# Design review: a nanobody against a Lactobacillus DUF3173 family protein

The starting nanobody covered a largely hydrophobic surface on its target, a DUF3173 family protein from Lactobacillus. Helical isoleucines offered nonpolar packing, and backbone groups were available for hydrogen bonds where one helix ran into a loop. All structures and binding effects here were computed rather than measured, and may be mistaken.

Target sequence: MKKEFVDYNDLRKLGFGENQARRIIRITKQTLVKAGYGFYNGRRVGLVPYTAVCKILALPDKEGDRNANN

Starting nanobody: QVQLVESGGGLVQAGGSLRLSCAASGFTDVPINAHWYRQAPGKEREWVAAISLLIDIAHYADSVKGRFTISRDNAKNTVYLQMNSLKPEDTAVYYCNVGTFGGYGPFREYWGQGTQVTVSS

A model of the two together, with the target as the first chain:
């Protein structure tokens, strides 16, 4: 199942730790605000675009492509 | 104007080492990731390594894990690829790729012109 947007719990399911998942969400929102998407500055919900997270993590943005040995 | 300049390529014997550099300048957008790719003659371009510039997490293709290390120096706006235990199969043109977010469009990519690495047996 594909998600267009991901939150903290989604990142935890991918194997990120608590602090790591929170940091990823925070940095993604900050980056989007810097890129002109001010909507992300005012939201309390930690839902961010999956493709933005993938690019910030330097992962391929196609789902499931984290190497076969994840 | 964005410029990516690779350097450090050359001819080396198998088992040897090289360090590639990708010097970046002219960015007005936020650099968020960097990649190294390579392309051997007659083959499709192959992803080699990636680094998140914001979180400092690195990723490697299986064929280079344990031999190659991607790193960066933010003070110099430079990304490196340290290549150890080189094999003839590593012979290729190596390309640097930097990804950014900007004021329009969520993502842009920039490519260097490539640097040749030749590993002789």

Numbering is sequential along each chain and follows no antibody scheme. Each mutant was made from, and compared with, the incumbent, the best design so far.

## p.Ala50Val and p.Ser52Phe

In the binder's CDR2, Ala50 grazed target Ala58, while Ser52 hydrogen-bonded to the backbone of target Ile56 and rested against Leu57. With both mutations, the binder was predicted to hold the target far less firmly. No reliable pose emerged, possibly because the larger side chains did not fit so near the target backbone.

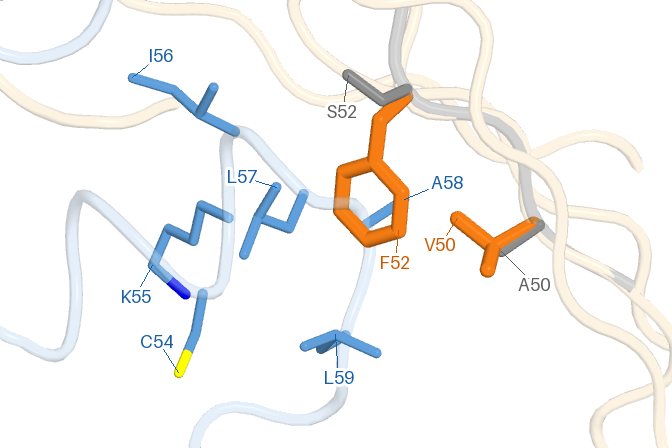
Mutations p.Ser52Phe and p.Ala50Val are laid onto the incumbent's pose beside target Ile56, Leu57 and Ala58, with old side chains gray, new ones orange and target residues blue. The close-ups each come from a single predicted structure, whose polar contacts are dashed; a bond that most other predictions lack is treated as absent in the text.

## p.Phe101Leu, p.Tyr104Gly and p.Pro106Thr

In CDR3, Phe101 lay against target Thr31, Ala35 and Ala52, while binder Tyr104 and Pro106 had no steady partners. Once the mutations were introduced, the modelled interaction persisted about unaltered, and they were not kept. Leu101 only brushed the target, but Gly104 formed a backbone-to-backbone hydrogen bond with target Ala35, which may have offset the lost packing.

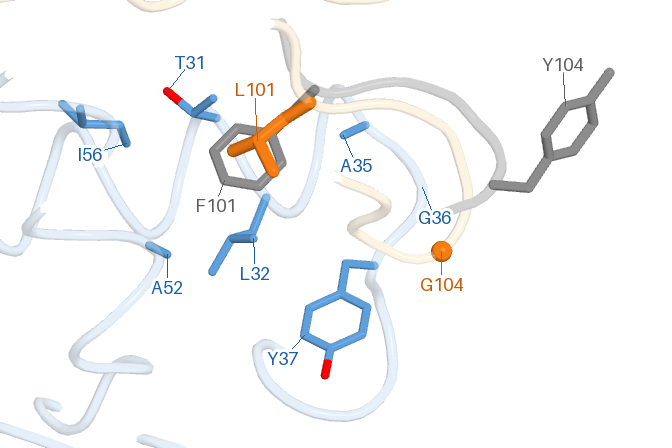
Mutations p.Phe101Leu and p.Tyr104Gly are shown with target Thr31, Leu32 and Ala35.

## p.Asn33Ser and p.Ser52Tyr

Asn33 in CDR1 hydrogen-bonded to the backbone of target Lys55 and touched Ala58, next to the bond from binder Ser52 to target Ile56. Computed against the incumbent, the outcome was strongly negative for binding. The mutant could not be placed with confidence. Serine may have been too short to replace asparagine, tyrosine too bulky, or both.

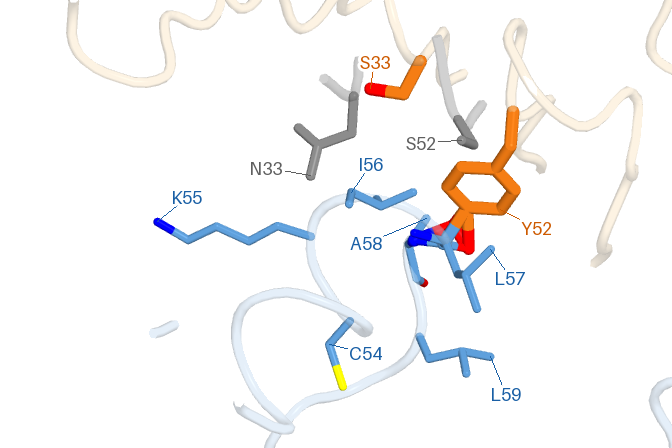
Mutations p.Ser52Tyr and p.Asn33Ser appear beside target Lys55, Ile56 and Ala58.

## p.Ala50Phe and p.Ser52Ile

Binder Ala50 still skimmed target Ala58, and binder Ser52 still bonded to target Ile56. Judged against the incumbent, this pair conferred greatly diminished predicted binding. There was no dependable pose to inspect, but both replacements added bulk and isoleucine lacked serine's hydroxyl, so crowding and a lost hydrogen bond were plausible causes.

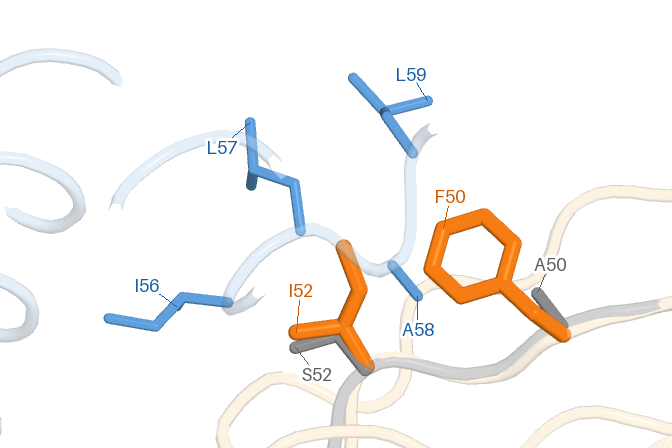
Mutations p.Ser52Ile and p.Ala50Phe are overlaid on the incumbent's pose near target Ile56 through Leu59.

## p.Asn33Leu and p.Gly105Pro

Binder Asn33 held the backbone of target Lys55, and Gly105 in CDR3 lightly touched target Tyr37. In a word, the prediction was worse, and by a wide margin. No convincing complex was found. Leucine's side chain could not replace an amide's hydrogen bond, and proline may have distorted CDR3; either could have accounted for the loss.

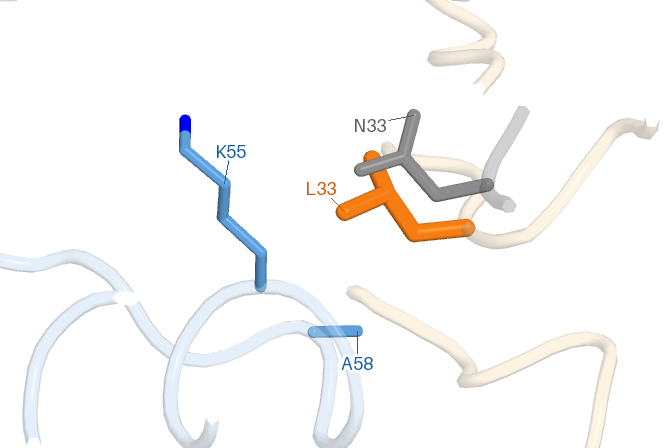
Mutation p.Asn33Leu is shown with target Lys55 and Ala58.

## p.Ile32Leu, p.Gly105Leu and p.Pro106Ser

Ile32 in CDR1 sat against target Lys55 and Ile56, binder Gly105 grazed target Tyr37, and binder Pro106 made no lasting contact. Under these mutations, predicted binding was essentially unaffected, so the starting design remained the incumbent. Binder Leu32 kept the same partners, while Leu105 gained packing and a backbone hydrogen bond with target Tyr37. The contacts did not explain why these additions brought no benefit.

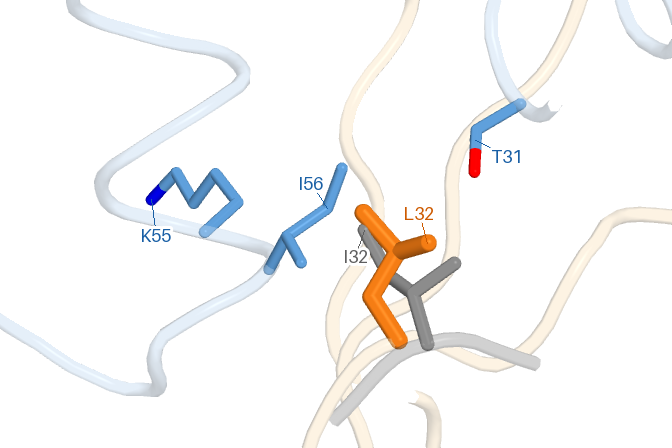
Mutation p.Ile32Leu appears among target Thr31, Lys55 and Ile56.

## p.Ile32Leu, p.Ser52Gly and p.Glu109Lys

Binder Ile32 contacted target Lys55 and Ile56, Ser52 in CDR2 supplied its hydrogen bond, and Glu109 in CDR3 had no steady partner. With these mutations, the binder was predicted to hold the target more firmly, and this mutant became the incumbent.

Gly52 gave up the hydrogen bond, while the other two positions changed no contacts. The pose shifted, bringing binder Ile55 and Ile57 against target Leu57, and framework Trp47 against target Arg66. Removing the serine side chain may have let CDR2 settle better, although no mutation was tested alone.

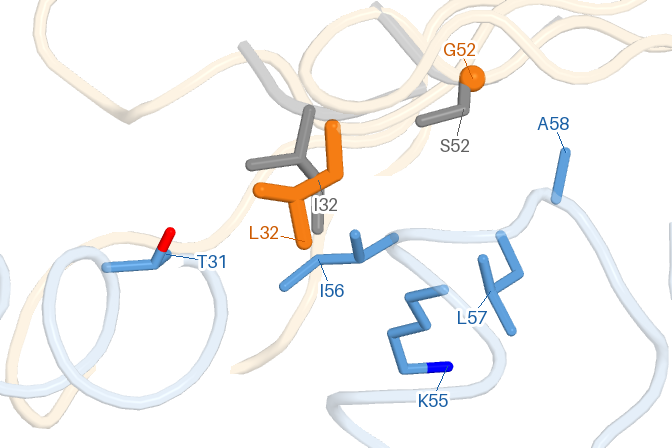
Mutations p.Ile32Leu and p.Ser52Gly are shown with target Lys55 through Ala58.

## p.Leu54Ala, p.Gly102Ile and p.Lys109Ser

Leu54 in CDR2 leaned on target Ile27 and Ile56. In CDR3, Gly102 brushed target Ala35, and Lys109 had no stable contact. Once the mutations were introduced, the modelled interaction weakened. Ala54 scarcely reached the two isoleucines, Ile102 and Ser109 found no partners, and binder Tyr104 lost contacts with target Gly36 and Tyr37. Poorer hydrophobic cover and a disturbed CDR3 were both possible reasons.

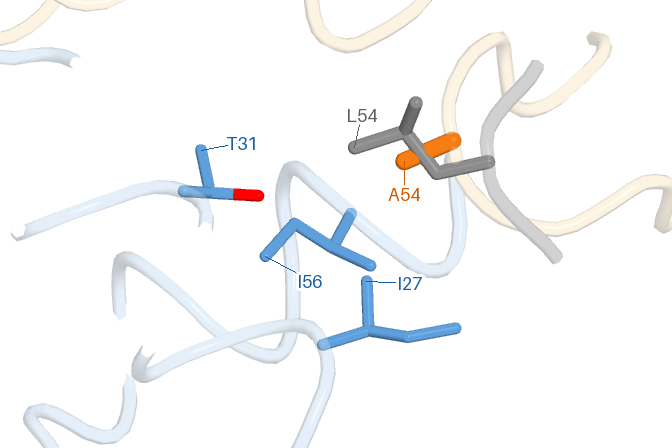
Mutation p.Leu54Ala faces target Ile27, Thr31 and Ile56.

## p.Val30Asn and p.Phe101Leu

Val30 in CDR1 only skimmed target Thr31, while binder Phe101 now lay against target Leu32, Ala35 and Tyr37. The computed comparison came out positive for binding, and both mutations were carried forward.

Asn30 packed against target Lys34, and Leu101 retained only target Ala35. Binder Tyr104 gained a backbone-to-backbone hydrogen bond with that alanine, and binder Phe107 reached target Thr51 and Ala52, though binder Leu54 left target Ile56. The smaller leucine may have helped CDR3 reseat, but it had also appeared in a neutral mutant, so the gain could not be assigned to it.

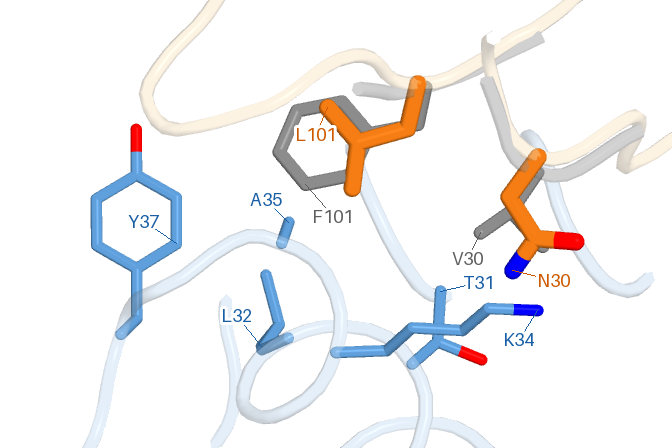
Mutations p.Phe101Leu and p.Val30Asn appear with target Thr31, Lys34, Ala35 and Tyr37.

## p.Gly52Tyr, p.Ile57Arg and p.Gly105Trp

Binder Gly52 grazed target Ile56 and Ala58, binder Ile57 rested on target Leu57, and binder Gly105 brushed target Tyr37. Judged against the incumbent, the mutations conferred much poorer predicted binding. No trustworthy pose remained. Bulk at position 52 was again a suspect, alongside a charge beside nonpolar surface and a large ring in place of a flexible glycine.

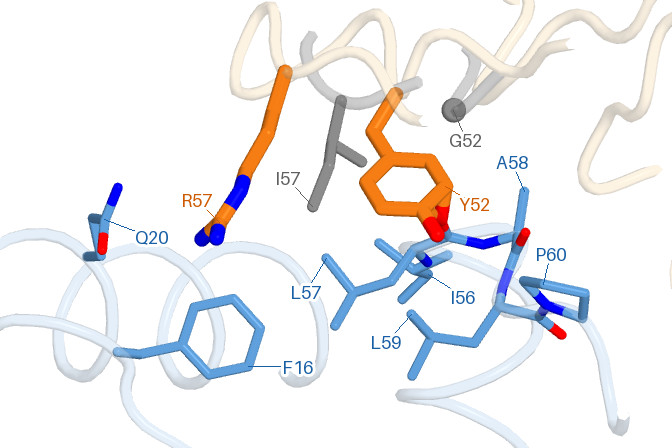
Mutations p.Gly52Tyr and p.Ile57Arg are shown near target Phe16, Gln20, Ile56 and Leu57.

## p.Asn30Leu and p.Leu54Ile

Binder Asn30 touched target Lys34, and binder Leu54 touched target Ile27. Summed up in a word, the computed result was worse. Leu30 kept its partner, but Ile54 met target Ile56 instead of Ile27. In a shifted pose, binder Lys109 reached target Asp65, while binder Ile55 lost target Ile24 and Leu57 and framework Trp47 lost target Arg66. Isoleucine's branch near the backbone may have displaced CDR2.

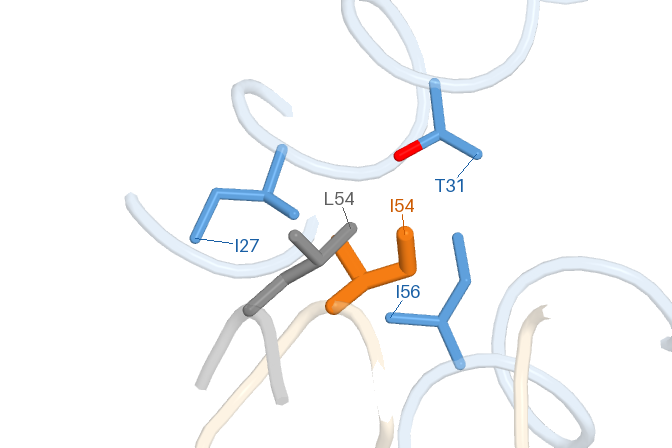
Mutation p.Leu54Ile appears beside target Ile27, Thr31 and Ile56.

## p.His35Gln and p.Ile55Arg

His35 in CDR1 contacted target Asn70, and Ile55 in CDR2 nestled among target Ile24, Ile27, Ile56 and Leu57. Under this pair, predicted binding was far worse. The mutant had no reliable placement. Burying arginine's charge among aliphatic side chains was probably costly, though the histidine replacement could also have contributed.

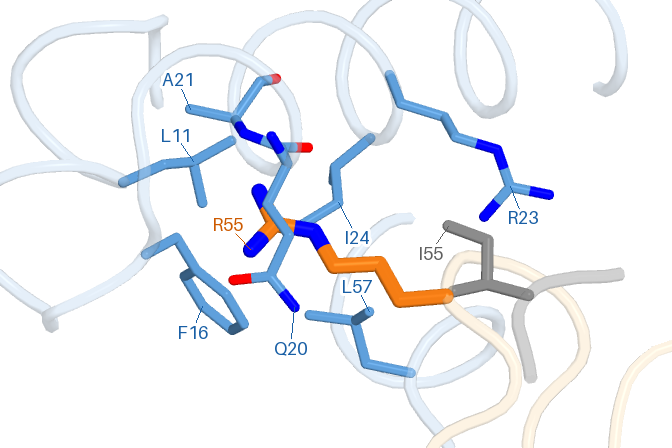
Mutation p.Ile55Arg is laid onto the incumbent's pose among target Phe16, Gln20, Ile24 and Leu57.

## p.Leu54Phe and p.Tyr104Phe

Binder Leu54 rested on target Ile27, while binder Tyr104 hydrogen-bonded with target Ala35, Gly36 and Tyr37 and packed against the latter two. With both phenylalanines, the binder was expected to hold the target much less firmly.

Phe104, lacking the hydroxyl, lost the bond to the target Gly36 backbone and also its contacts with target Tyr37. Phe54 kept its partner and added a backbone hydrogen bond to target Arg23, but binder Ile55 and Ile57 left target Ile56 and Leu57, respectively. Either loop's losses could have driven the result.

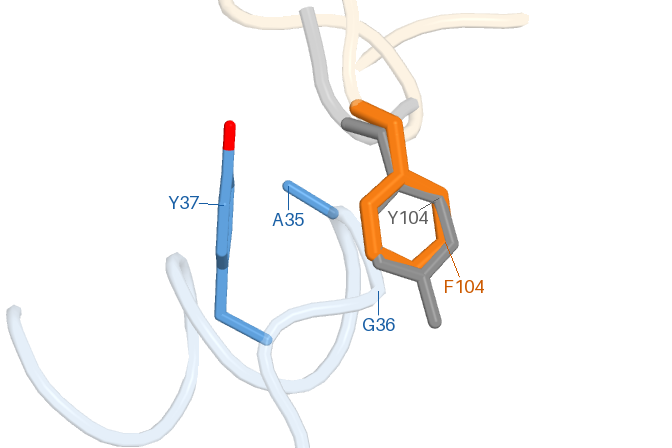
Mutation p.Tyr104Phe is shown against target Ala35, Gly36 and Tyr37.

## p.Gly52Thr and p.Leu101Trp

Binder Gly52 lay just within reach of target Ile56 and Ala58, and binder Leu101 sat on target Ala35. Once these mutations were introduced, the modelled interaction weakened sharply. No credible pose was obtained. Even threonine may have been too large at position 52, or tryptophan may have overfilled a site that had accepted phenylalanine and leucine.

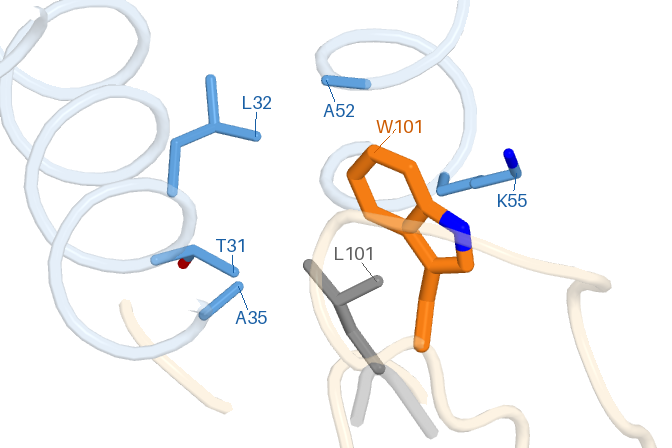
Mutation p.Leu101Trp appears among target Thr31, Leu32, Ala35, Ala52 and Lys55.

## p.Gly52Ile, p.Leu101Ile and p.Tyr104Phe

Binder Gly52 skimmed target Ile56 and Ala58, while in CDR3 Leu101 met target Ala35 and Tyr104 bonded along target Ala35 to Tyr37. Computed against the incumbent, the outcome was heavily negative for binding. Without a dependable pose the cause was uncertain, but isoleucine at 52 and phenylalanine at 104 had each accompanied a large loss before.

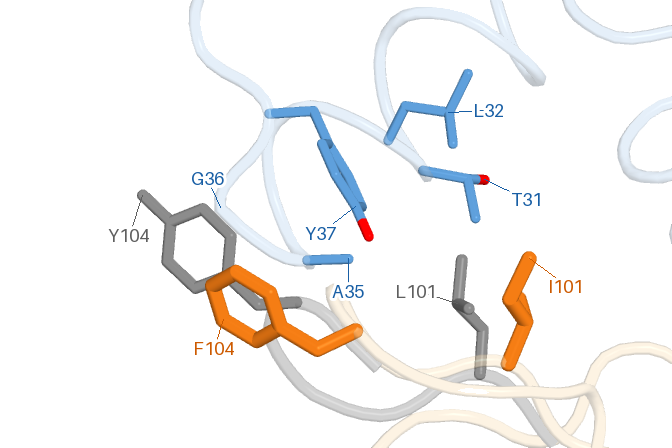
Mutations p.Leu101Ile and p.Tyr104Phe are overlaid on the incumbent's pose near target Ala35, Gly36 and Tyr37.

## p.Ile57Met and p.Gly103Tyr

Binder Ile57 touched target Leu57, and Gly103 in CDR3 grazed target Ala35. Judged against the incumbent, the pair conferred improved predicted binding and was kept. Met57 retained target Leu57 and reached Phe16, Tyr103 covered target Ala35 and Gly36, and binder Leu54 regained target Ile56. The longer, flexible methionine and the new ring plausibly extended existing packing, though their shares were not separated.

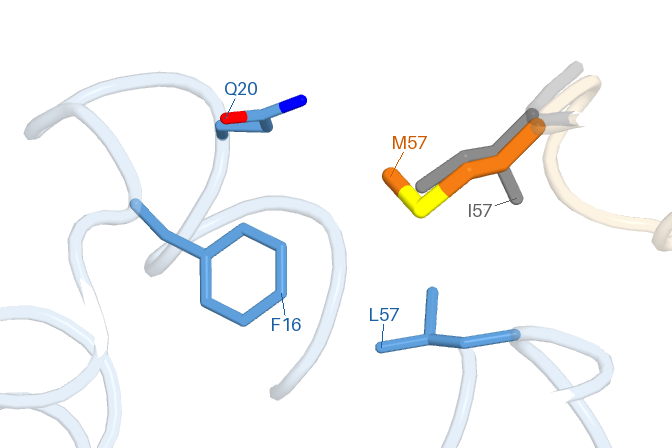
Mutation p.Ile57Met is shown with target Phe16, Gln20 and Leu57.

## The final design and what the predictions favored

That mutant was the best overall, with far better predicted binding than the start. It carried p.Val30Asn, p.Ile32Leu, p.Ser52Gly, p.Ile57Met, p.Phe101Leu, p.Gly103Tyr and p.Glu109Lys.

Final nanobody: QVQLVESGGGLVQAGGSLRLSCAASGFTDNPLNAHWYRQAPGKEREWVAAIGLLIDMAHYADSVKGRFTISRDNAKNTVYLQMNSLKPEDTAVYYCNVGTLGYYGPFRKYWGQGTQVTVSS

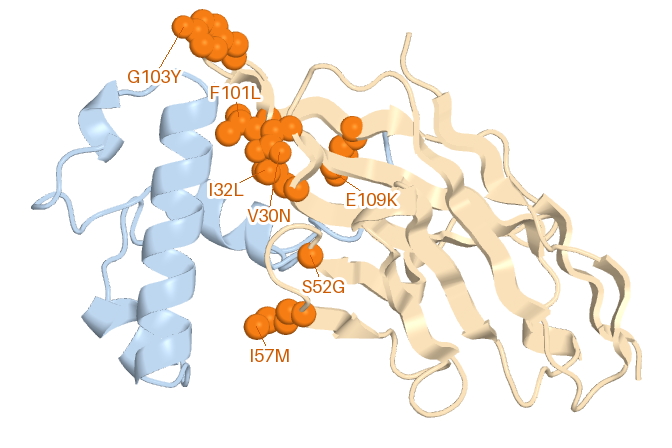
The final complex shows the target in pale blue and the binder in pale orange, with side chains that differ from the start as orange spheres.

The predictions favored a nonpolar CDR2, with Leu54, Ile55 and Met57 covering target Phe16, Ile24, Ile27, Ile56 and Leu57. Beside it, binder Leu32 and Phe107 packed around target Lys55, and the polar binder residues Asn33 and His59 hydrogen-bonded to the target backbone. Along target Lys34 to Tyr37, the preferred binder set was Asn30, Leu101, Tyr103 and a hydroxyl-bearing Tyr104.

They also favored a very small residue at binder position 52: every mutant with anything larger than serine there fared far worse. Other binder changes to avoid were arginine at 55 or 57, replacement of Asn33, reshaping of Leu54, and phenylalanine at 104. Each of these preferences was inferred from mutations made in combination.